Engineer: The target is an MPN domain-containing protein from Candidatus Thermoplasmatota: MGKIKGIERECLELIKESAKSVHPREFAGMLSVGEDKSIISEVVLLPGTISGDSHAIFKLYMAPIDYSIVGTVHSHPSPYPIPSEADLHLFEEYGRVHIIMAMPYDDNSWRAYNFRGESIELEVVD

The starting design is an 80-residue minibinder: SYLYIVKNGNFSAEEYLDLADEILEDFEGRVLSEEDYQTLKALLRKIQRKRREASKERVYEVYRKFARLMVDLEYLRANQ

Computed backbone of the complex, before any changes:
Amino acid sequence: MGKIKGIERECLELIKESAKSVHPREFAGMLSVGEDKSIISEVVLLPGTISGDSHAIFKLYMAPIDYSIVGTVHSHPSPYPIPSEADLHLFEEYGRVHIIMAMPYDDNSWRAYNFRGESIELEVVD
Amino acid sequence: SYLYIVKNGNFSAEEYLDLADEILEDFEGRVLSEEDYQTLKALLRKIQRKRREASKERVYEVYRKFARLMVDLEYLRANQ
């Protein structure tokens, strides 16, 4: 199981654009890697406003198992990229890396977390 | 089906984006089946893998539309 060390710039941009597009609603998605298994390169969008019900929706839309999926992303319509208690439970169950993108949906308003909910650094790569 | 076309096609970035426009219009206002979601998932992955070959703004527009579709579909599902 390799360490996730970064995210592609264009993947981060897609996360920003998705969050802006649905504001003030929340988007949710899954993060996947491509050829470089240490770099998040894709975001897979999930239905809607599912952050409160994301366990059920995640399970439904993850079947069959996709081994390139490494974690989750969702947005907050507030300026706080801080996990709720429900987010922490999700992080423990659904992957190794988790991103919260908060208002105003820019390079300074997101944070990454490991499965334990501890803040981690991701390098943004070209 | 769309899923077969997306999974088995080897299209250019622009062709996948054109297909995305078609599928987004067709799926608007419908509750999606699992196959429909797998189609969207596969399509977005094809587009992401070829994004360096396409206009950034076109890719962003498609993602904005997909994100809104996903939010709207959950609302429709909850109210069915």

How does it sit?

Analyst: The structures are predicted, and every binding outcome is computed from them rather than measured. Binder helix 3 follows the target strand from S41 to L45, with arginines meeting acidic target residues nearby. Binder helix 4 lies along the target helix from E10 to V22 and reaches the loops around target R25 and P47. Each round is compared with the template, the best design so far.

Engineer: The first round is Q48L, in helix 3. What does the glutamine do?

Analyst: It rests against target L14 and E42 and hydrogen-bonds to the V43 backbone. The substitution is expected to reduce affinity. Leucine keeps only the E42 contact, and its inability to bond to the strand probably explains the loss.

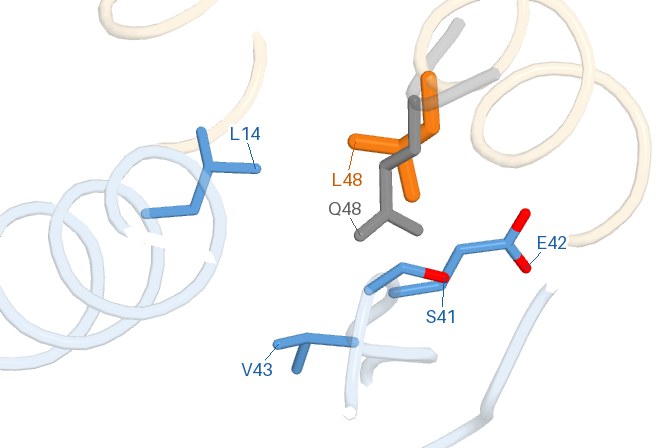
Q48L beside target L14, E42 and V43, with the old side chain gray, the new one orange and target residues blue. Dashes in these pictures mark polar contacts in a single prediction; the discussion ignores those that don't recur across predictions.

Engineer: What about R51K with R77Y?

Analyst: R51, in helix 3, pairs with target E8 and bonds to the S41 backbone, while R77, in helix 4, grazes target I57. Predicted affinity stays about the same, so the template stands. Lysine preserves both interactions and adds contact with target E10, and tyrosine remains peripheral.

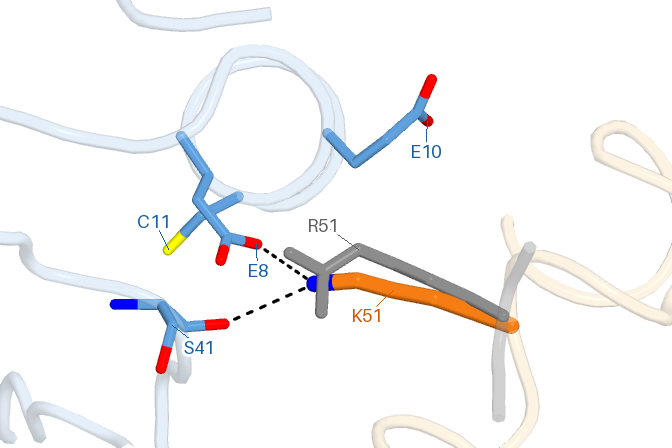
R51K with target E8, E10 and S41.

Engineer: In helix 3, binder L44 leans on target L45. How does L44Q fare?

Analyst: It is expected to enhance affinity, and becomes the template. Glutamine touches target V44 and L45 and hydrogen-bonds to the L45 backbone, a bond that binder Y37 gives up. Binder R52 also gains a salt bridge to target E8. The strand's exposed backbone seems to suit an amide partner here.

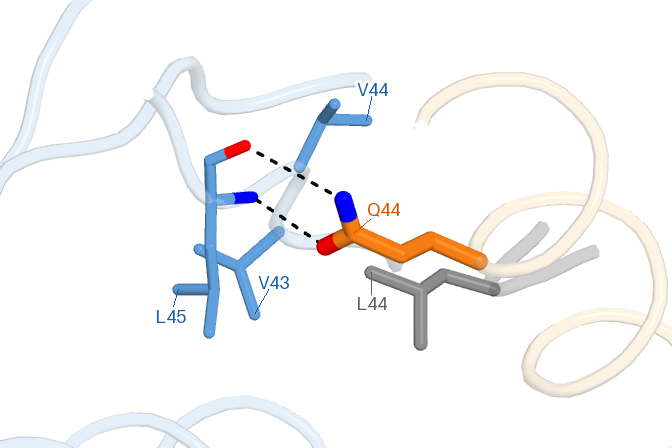
L44Q with target V43, V44 and L45.

Engineer: And Y63R, R68E and R77D, all in helix 4?

Analyst: Y63 lies against target L14 and L45 and bonds to the V43 backbone, whereas the arginines have little or no contact. Together the substitutions are expected to reduce affinity sharply. R63 retains only L14, E68 bonds to target S21, and D77 skims target A56. A charge on the hydrophobic patch is the likeliest cause, though it isn't isolated.

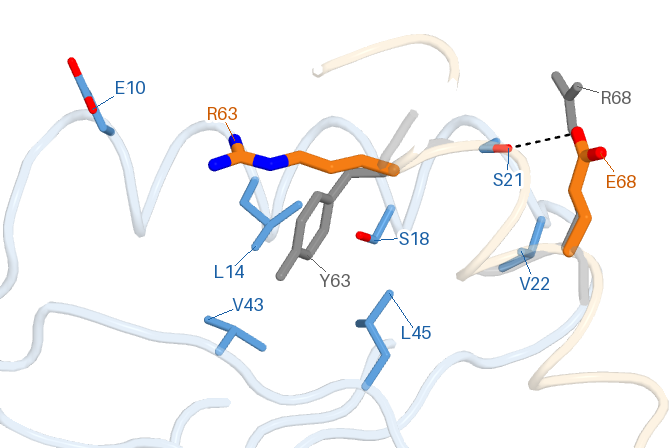
Y63R and R68E with target L14, S21, V43 and L45.

Engineer: F66, in helix 4, only brushes target L45. What happens with F66S?

Analyst: That is expected to reduce affinity. Serine is equally marginal, but contacts elsewhere disappear, including binder R52's bridge to target E8. The ring may support the binder's own packing, which the interface contacts cannot establish.

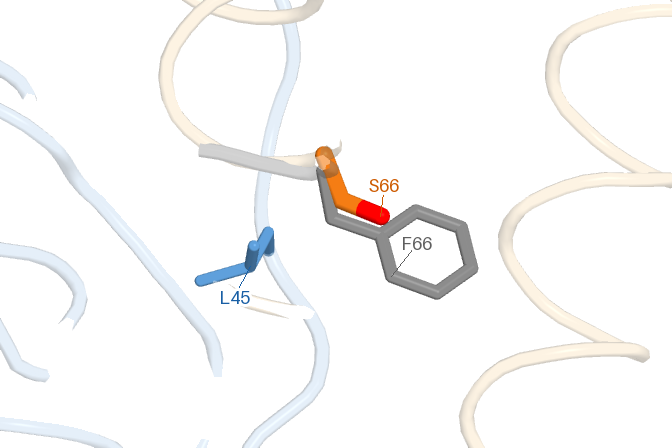
F66S with target L45.

Engineer: Binder Q48 now touches target L14, E42 and V43, and still bonds to the V43 backbone. What of Q48F?

Analyst: Phenylalanine is expected to reduce affinity. It settles against target S41 and E42 without the bond, and binder R49 loses its bridge to E42. As with leucine, hydrophobic bulk seems a poor replacement for the amide.

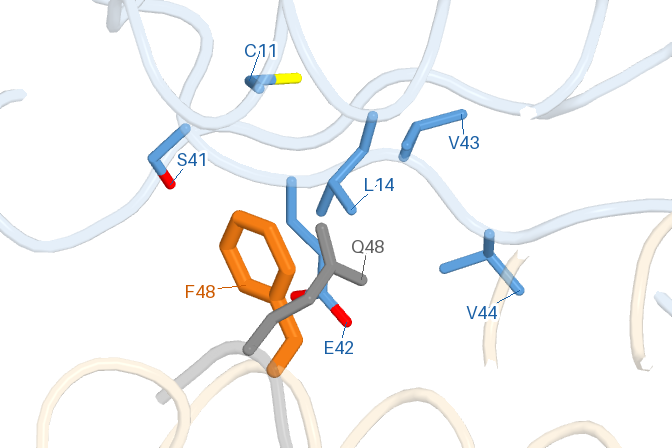
Q48F with target L14, S41, E42 and V43.

Engineer: Suppose helix 4 takes Y60E, R64Y and M70L.

Analyst: Y60 bonds to target E10 and covers E13, L14 and E17. R64 bridges to target E17 and touches S21, and M70 spans target L45, L46 and P47. The combination is expected to reduce affinity. L70 keeps its contacts, but Y64 holds only S21, and E60 sits close to the acidic E13 and E17. Repulsion and the missing salt bridge are both plausible causes.

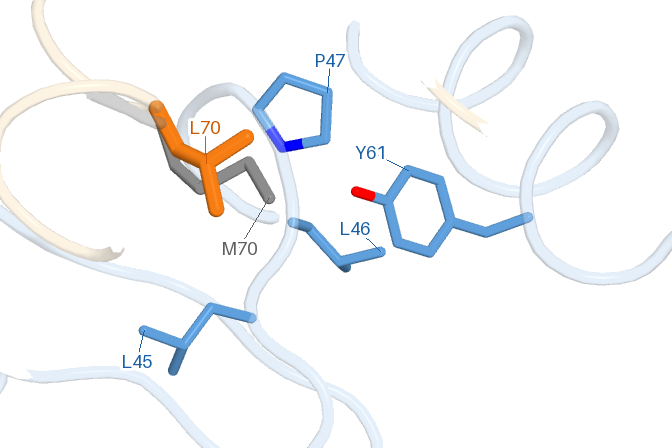
M70L with target L45, L46 and P47.

Engineer: How about Y63A, V71R and L73I in the same helix?

Analyst: Y63 engages target L14, V43 and L45, V71 meets target V22 and R25, and L73 grazes target P47. A large reduction in affinity is expected. R71 keeps valine's partners and I73 gains firmer contact with P47, but A63 scarcely reaches L14 or L45. The space left by the ring is my main suspect.

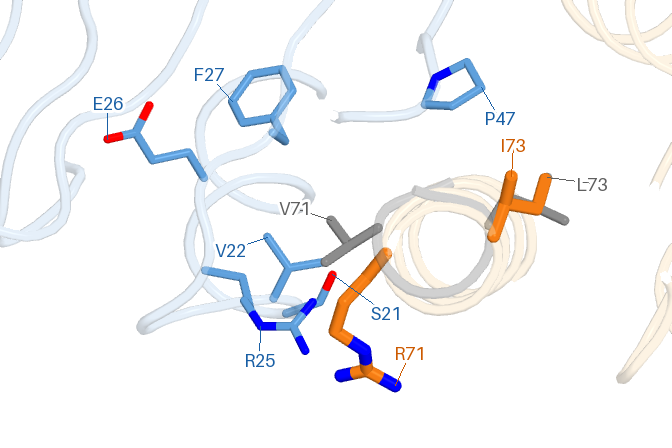
V71R and L73I with target V22, R25 and P47.

Engineer: What does Y37I with Y63F do?

Analyst: Y37, in helix 3, rests on target P47 and Y61, and Y63 still covers target L14 and L45 and bonds to V43. This pair is expected to enhance affinity and is carried forward. I37 touches P47, F63 touches L14, and binder K41 picks up target L46. The hydroxyl at binder position 63 appears dispensable, but the contacts don't explain the gain or assign it to either substitution.

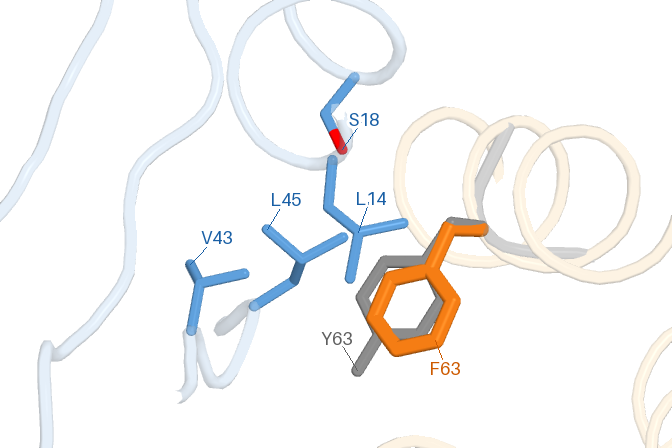
Y63F with target L14, V43 and L45.

Engineer: Next come M70L, L73Q and Y75E, in helix 4.

Analyst: M70 lies across target L45 to P47, L73 touches P47, and Y75 has no lasting partner. An enhancement in affinity is expected, and all three join the template. L70 and Q73 preserve the old contacts, while E75 just reaches target R25. A less flexible leucine or attraction to R25 might help, but their effects aren't separated.

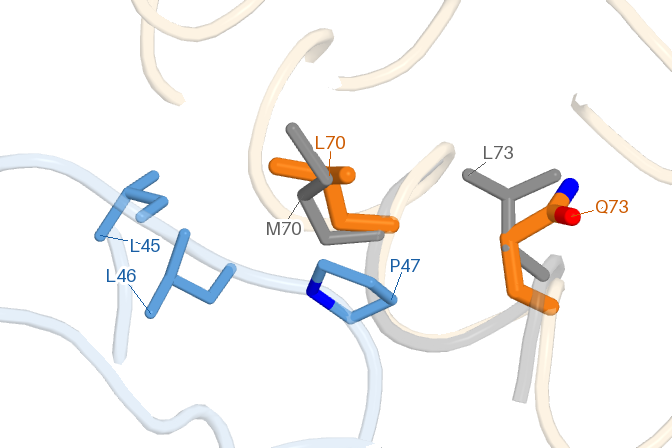
M70L and L73Q with target L45, L46 and P47.

Engineer: Binder R51 engages target E8, E10 and S41, and D72, in helix 4, pairs with target R25. What follows from R51F and D72S?

Analyst: Little change in affinity is expected, and the template stays. Both salt bridges go, but F51 lies against target E10 and L14, and binder E75 takes over the pairing with R25. Those replacements may offset the losses.

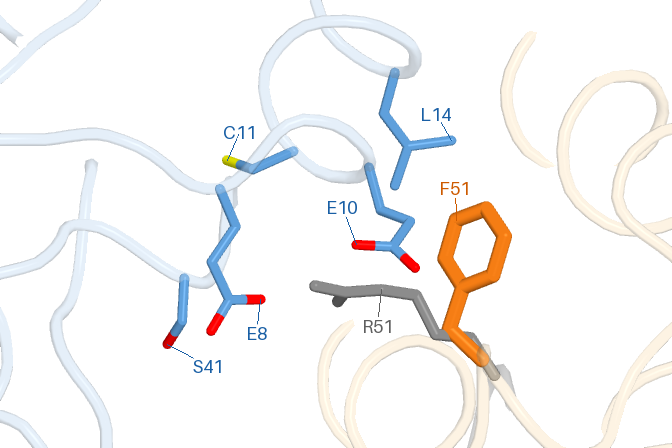
R51F with target E8, E10, L14 and S41.

Engineer: And I37F, A67S and E74H?

Analyst: I37 contacts target P47 and Y61 in this template. In helix 4, A67 sits against target S18 and E74 bonds to target S54. Affinity is expected to hold roughly level, so none is kept. F37 has the same partners, S67 adds a bond to the S18 backbone, and H74 only skims target G48. Serine is probably small enough to fit alanine's place.

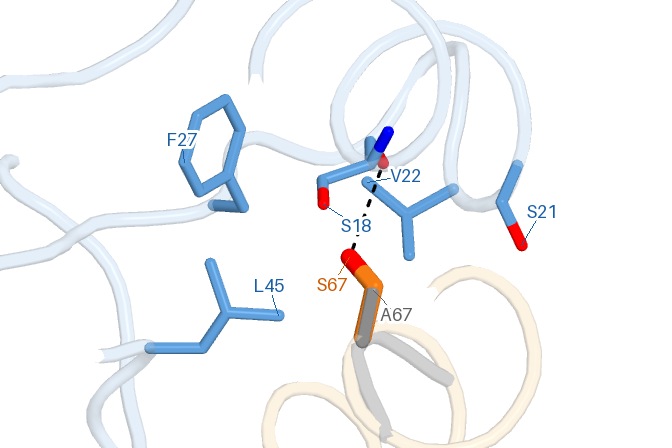
A67S with target S18, S21 and V22.

Engineer: How do Q44V, F63K and E74S compare?

Analyst: Binder Q44 bonds to the target L45 backbone, F63 covers target L14, and E74 bonds to target S54. This round is expected to reduce affinity greatly. The variant cannot be placed reliably, so its contacts are unknown. Removing a backbone bond while putting charge on a hydrophobic patch could account for that.

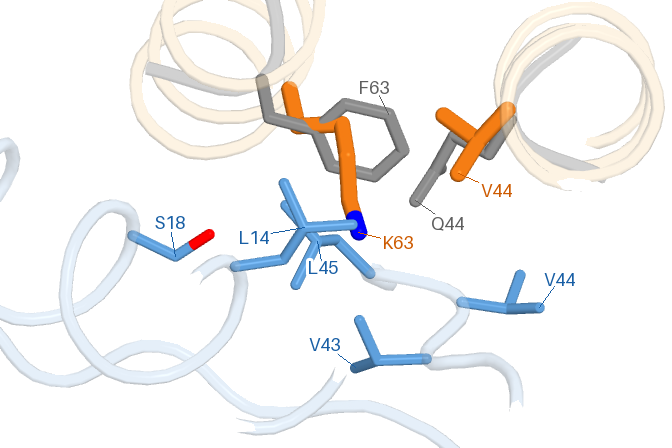
F63K and Q44V, laid onto the template's pose, with target L14, V44 and L45.

Engineer: What about L32V, Q44M and L70K?

Analyst: L32, in a binder loop, has no regular target contact. Q44 touches target V44 and bonds to L45, and L70 spans target L45 to P47. Here a steep reduction in affinity is expected. V32 stays clear, M44 keeps the packing but loses the bond, and K70 shifts to target P47 and G48. Both of the latter changes probably loosen the hold around target L45.

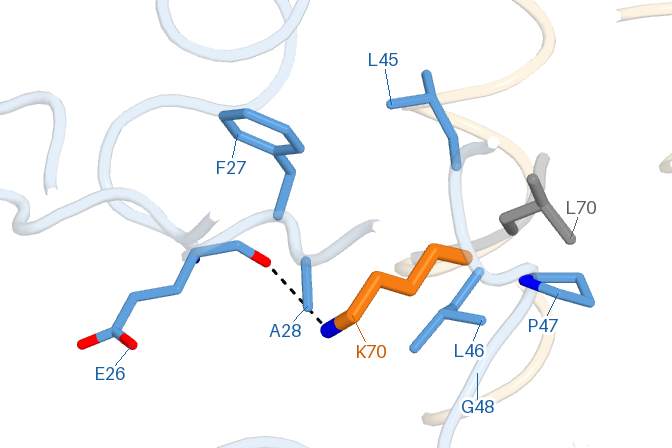
L70K with target L45, L46, P47 and G48.

Engineer: Binder Q48 bonds to target V43, and R64 bridges to target E17. What if Q48L comes with R64Q?

Analyst: They are expected to reduce affinity markedly. L48 again keeps only target E42, while Q64 trades the salt bridge for a hydrogen bond. The drop exceeds that for Q48L alone, suggesting that the charge matters, although the templates differ.

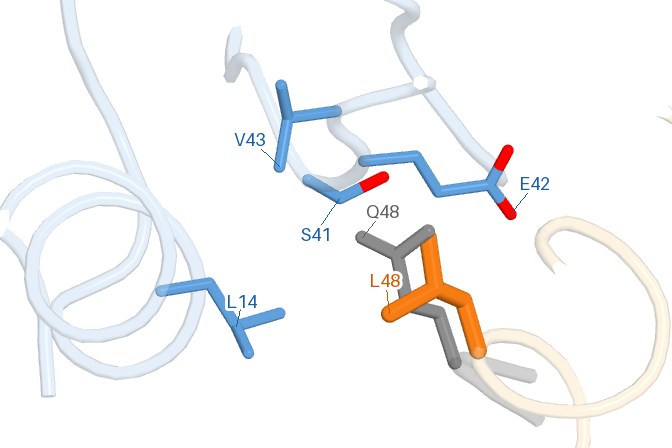
Q48L with target L14, S41, E42 and V43.

Engineer: Then R64K, V71E and E74H?

Analyst: R64 pairs with target E17, V71 nestles among target V22, R25 and F27, and E74 bonds to target S54. The set is expected to reduce affinity substantially. K64 keeps the bridge, H74 loses contact, and E71 pairs with R25 but leaves F27. Since E74H is tolerated in another combination, I suspect the carboxylate in valine's partly hydrophobic site, despite its new salt bridge.

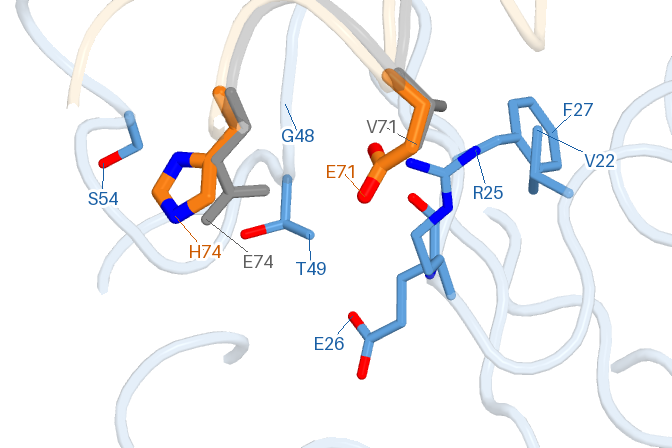
V71E and E74H with target V22, R25, F27 and S54.

Engineer: What does E74T do alone, given that the glutamate bonds to target S54?

Analyst: It is expected to leave affinity about unchanged, and isn't adopted. Threonine instead bonds to the target G48 backbone and touches I50, apparently an even exchange.

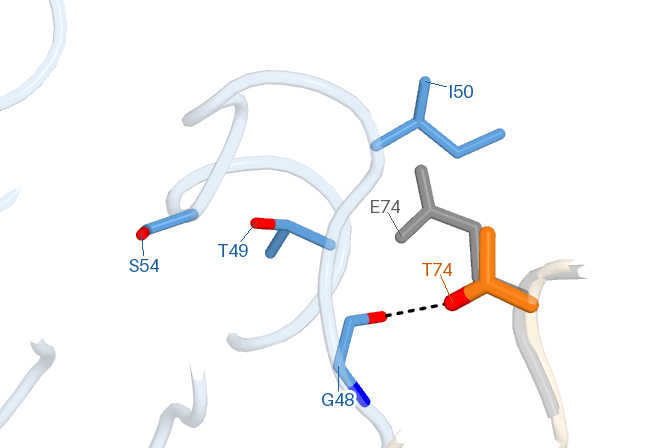
E74T with target G48, I50 and S54.

Engineer: And S33F, A67L and L70V?

Analyst: S33, in a binder loop, brushes target Y61, A67 faces target S18, and L70 covers target L45 to P47. These are expected to reduce affinity severely. F33 finds no stable partner, L67 extends to target V22, F27 and L45, and V70 loses L45. Binder Y60 also loses target E10 and E13. Extra bulk at position 67 may displace helix 4, though the shorter valine could contribute.

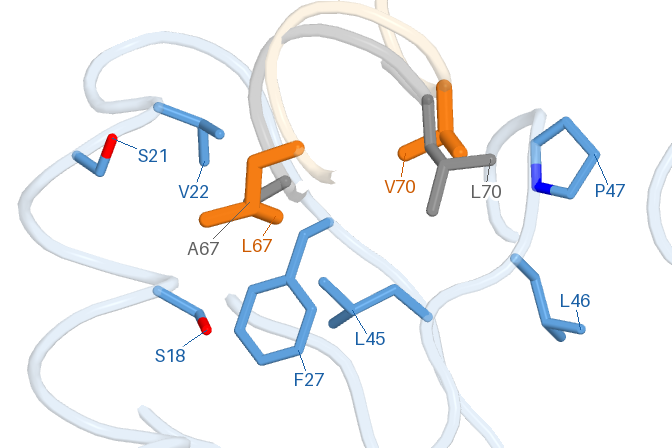
L70V and A67L with target S18, V22, F27, L45 and P47.

Engineer: Which design ranks best overall?

Analyst: The one carrying Y37I, L44Q, Y63F, M70L, L73Q and Y75E. Its interface is confidently predicted, and together these substitutions are expected to enhance affinity greatly over the start.

Its sequence is: SYLYIVKNGNFSAEEYLDLADEILEDFEGRVLSEEDIQTLKALQRKIQRKRREASKERVYEVFRKFARLLVDQEELRANQ

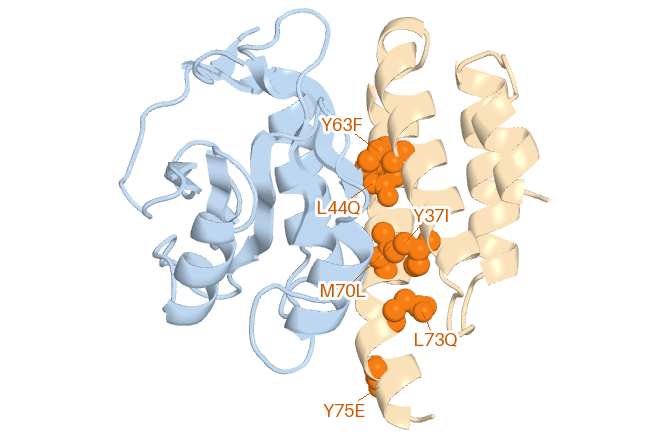
The whole final complex, with the target pale blue, the binder pale orange and side chains that differ from the start as orange spheres.

Engineer: So what does this target want from a binder?

Analyst: The predictions favor glutamines at binder positions 44 and 48, bonding to the target backbone at L45 and V43. Single substitutions support both, and also support keeping binder F66. Less directly, the combined rounds favor an aromatic ring at 63 against target L14, a small residue at 67, leucine at 70 across target L45 to P47, and valine at 71. Binder Y60 and R64 appear to suit the acidic target helix, while binder positions 37, 51 and 74 allow some variety.

The predictions argue against hydrophobic replacements for those glutamines, charges at 63, 70 or 71, bulk at 67, and an acid at 60 facing the target's glutamates.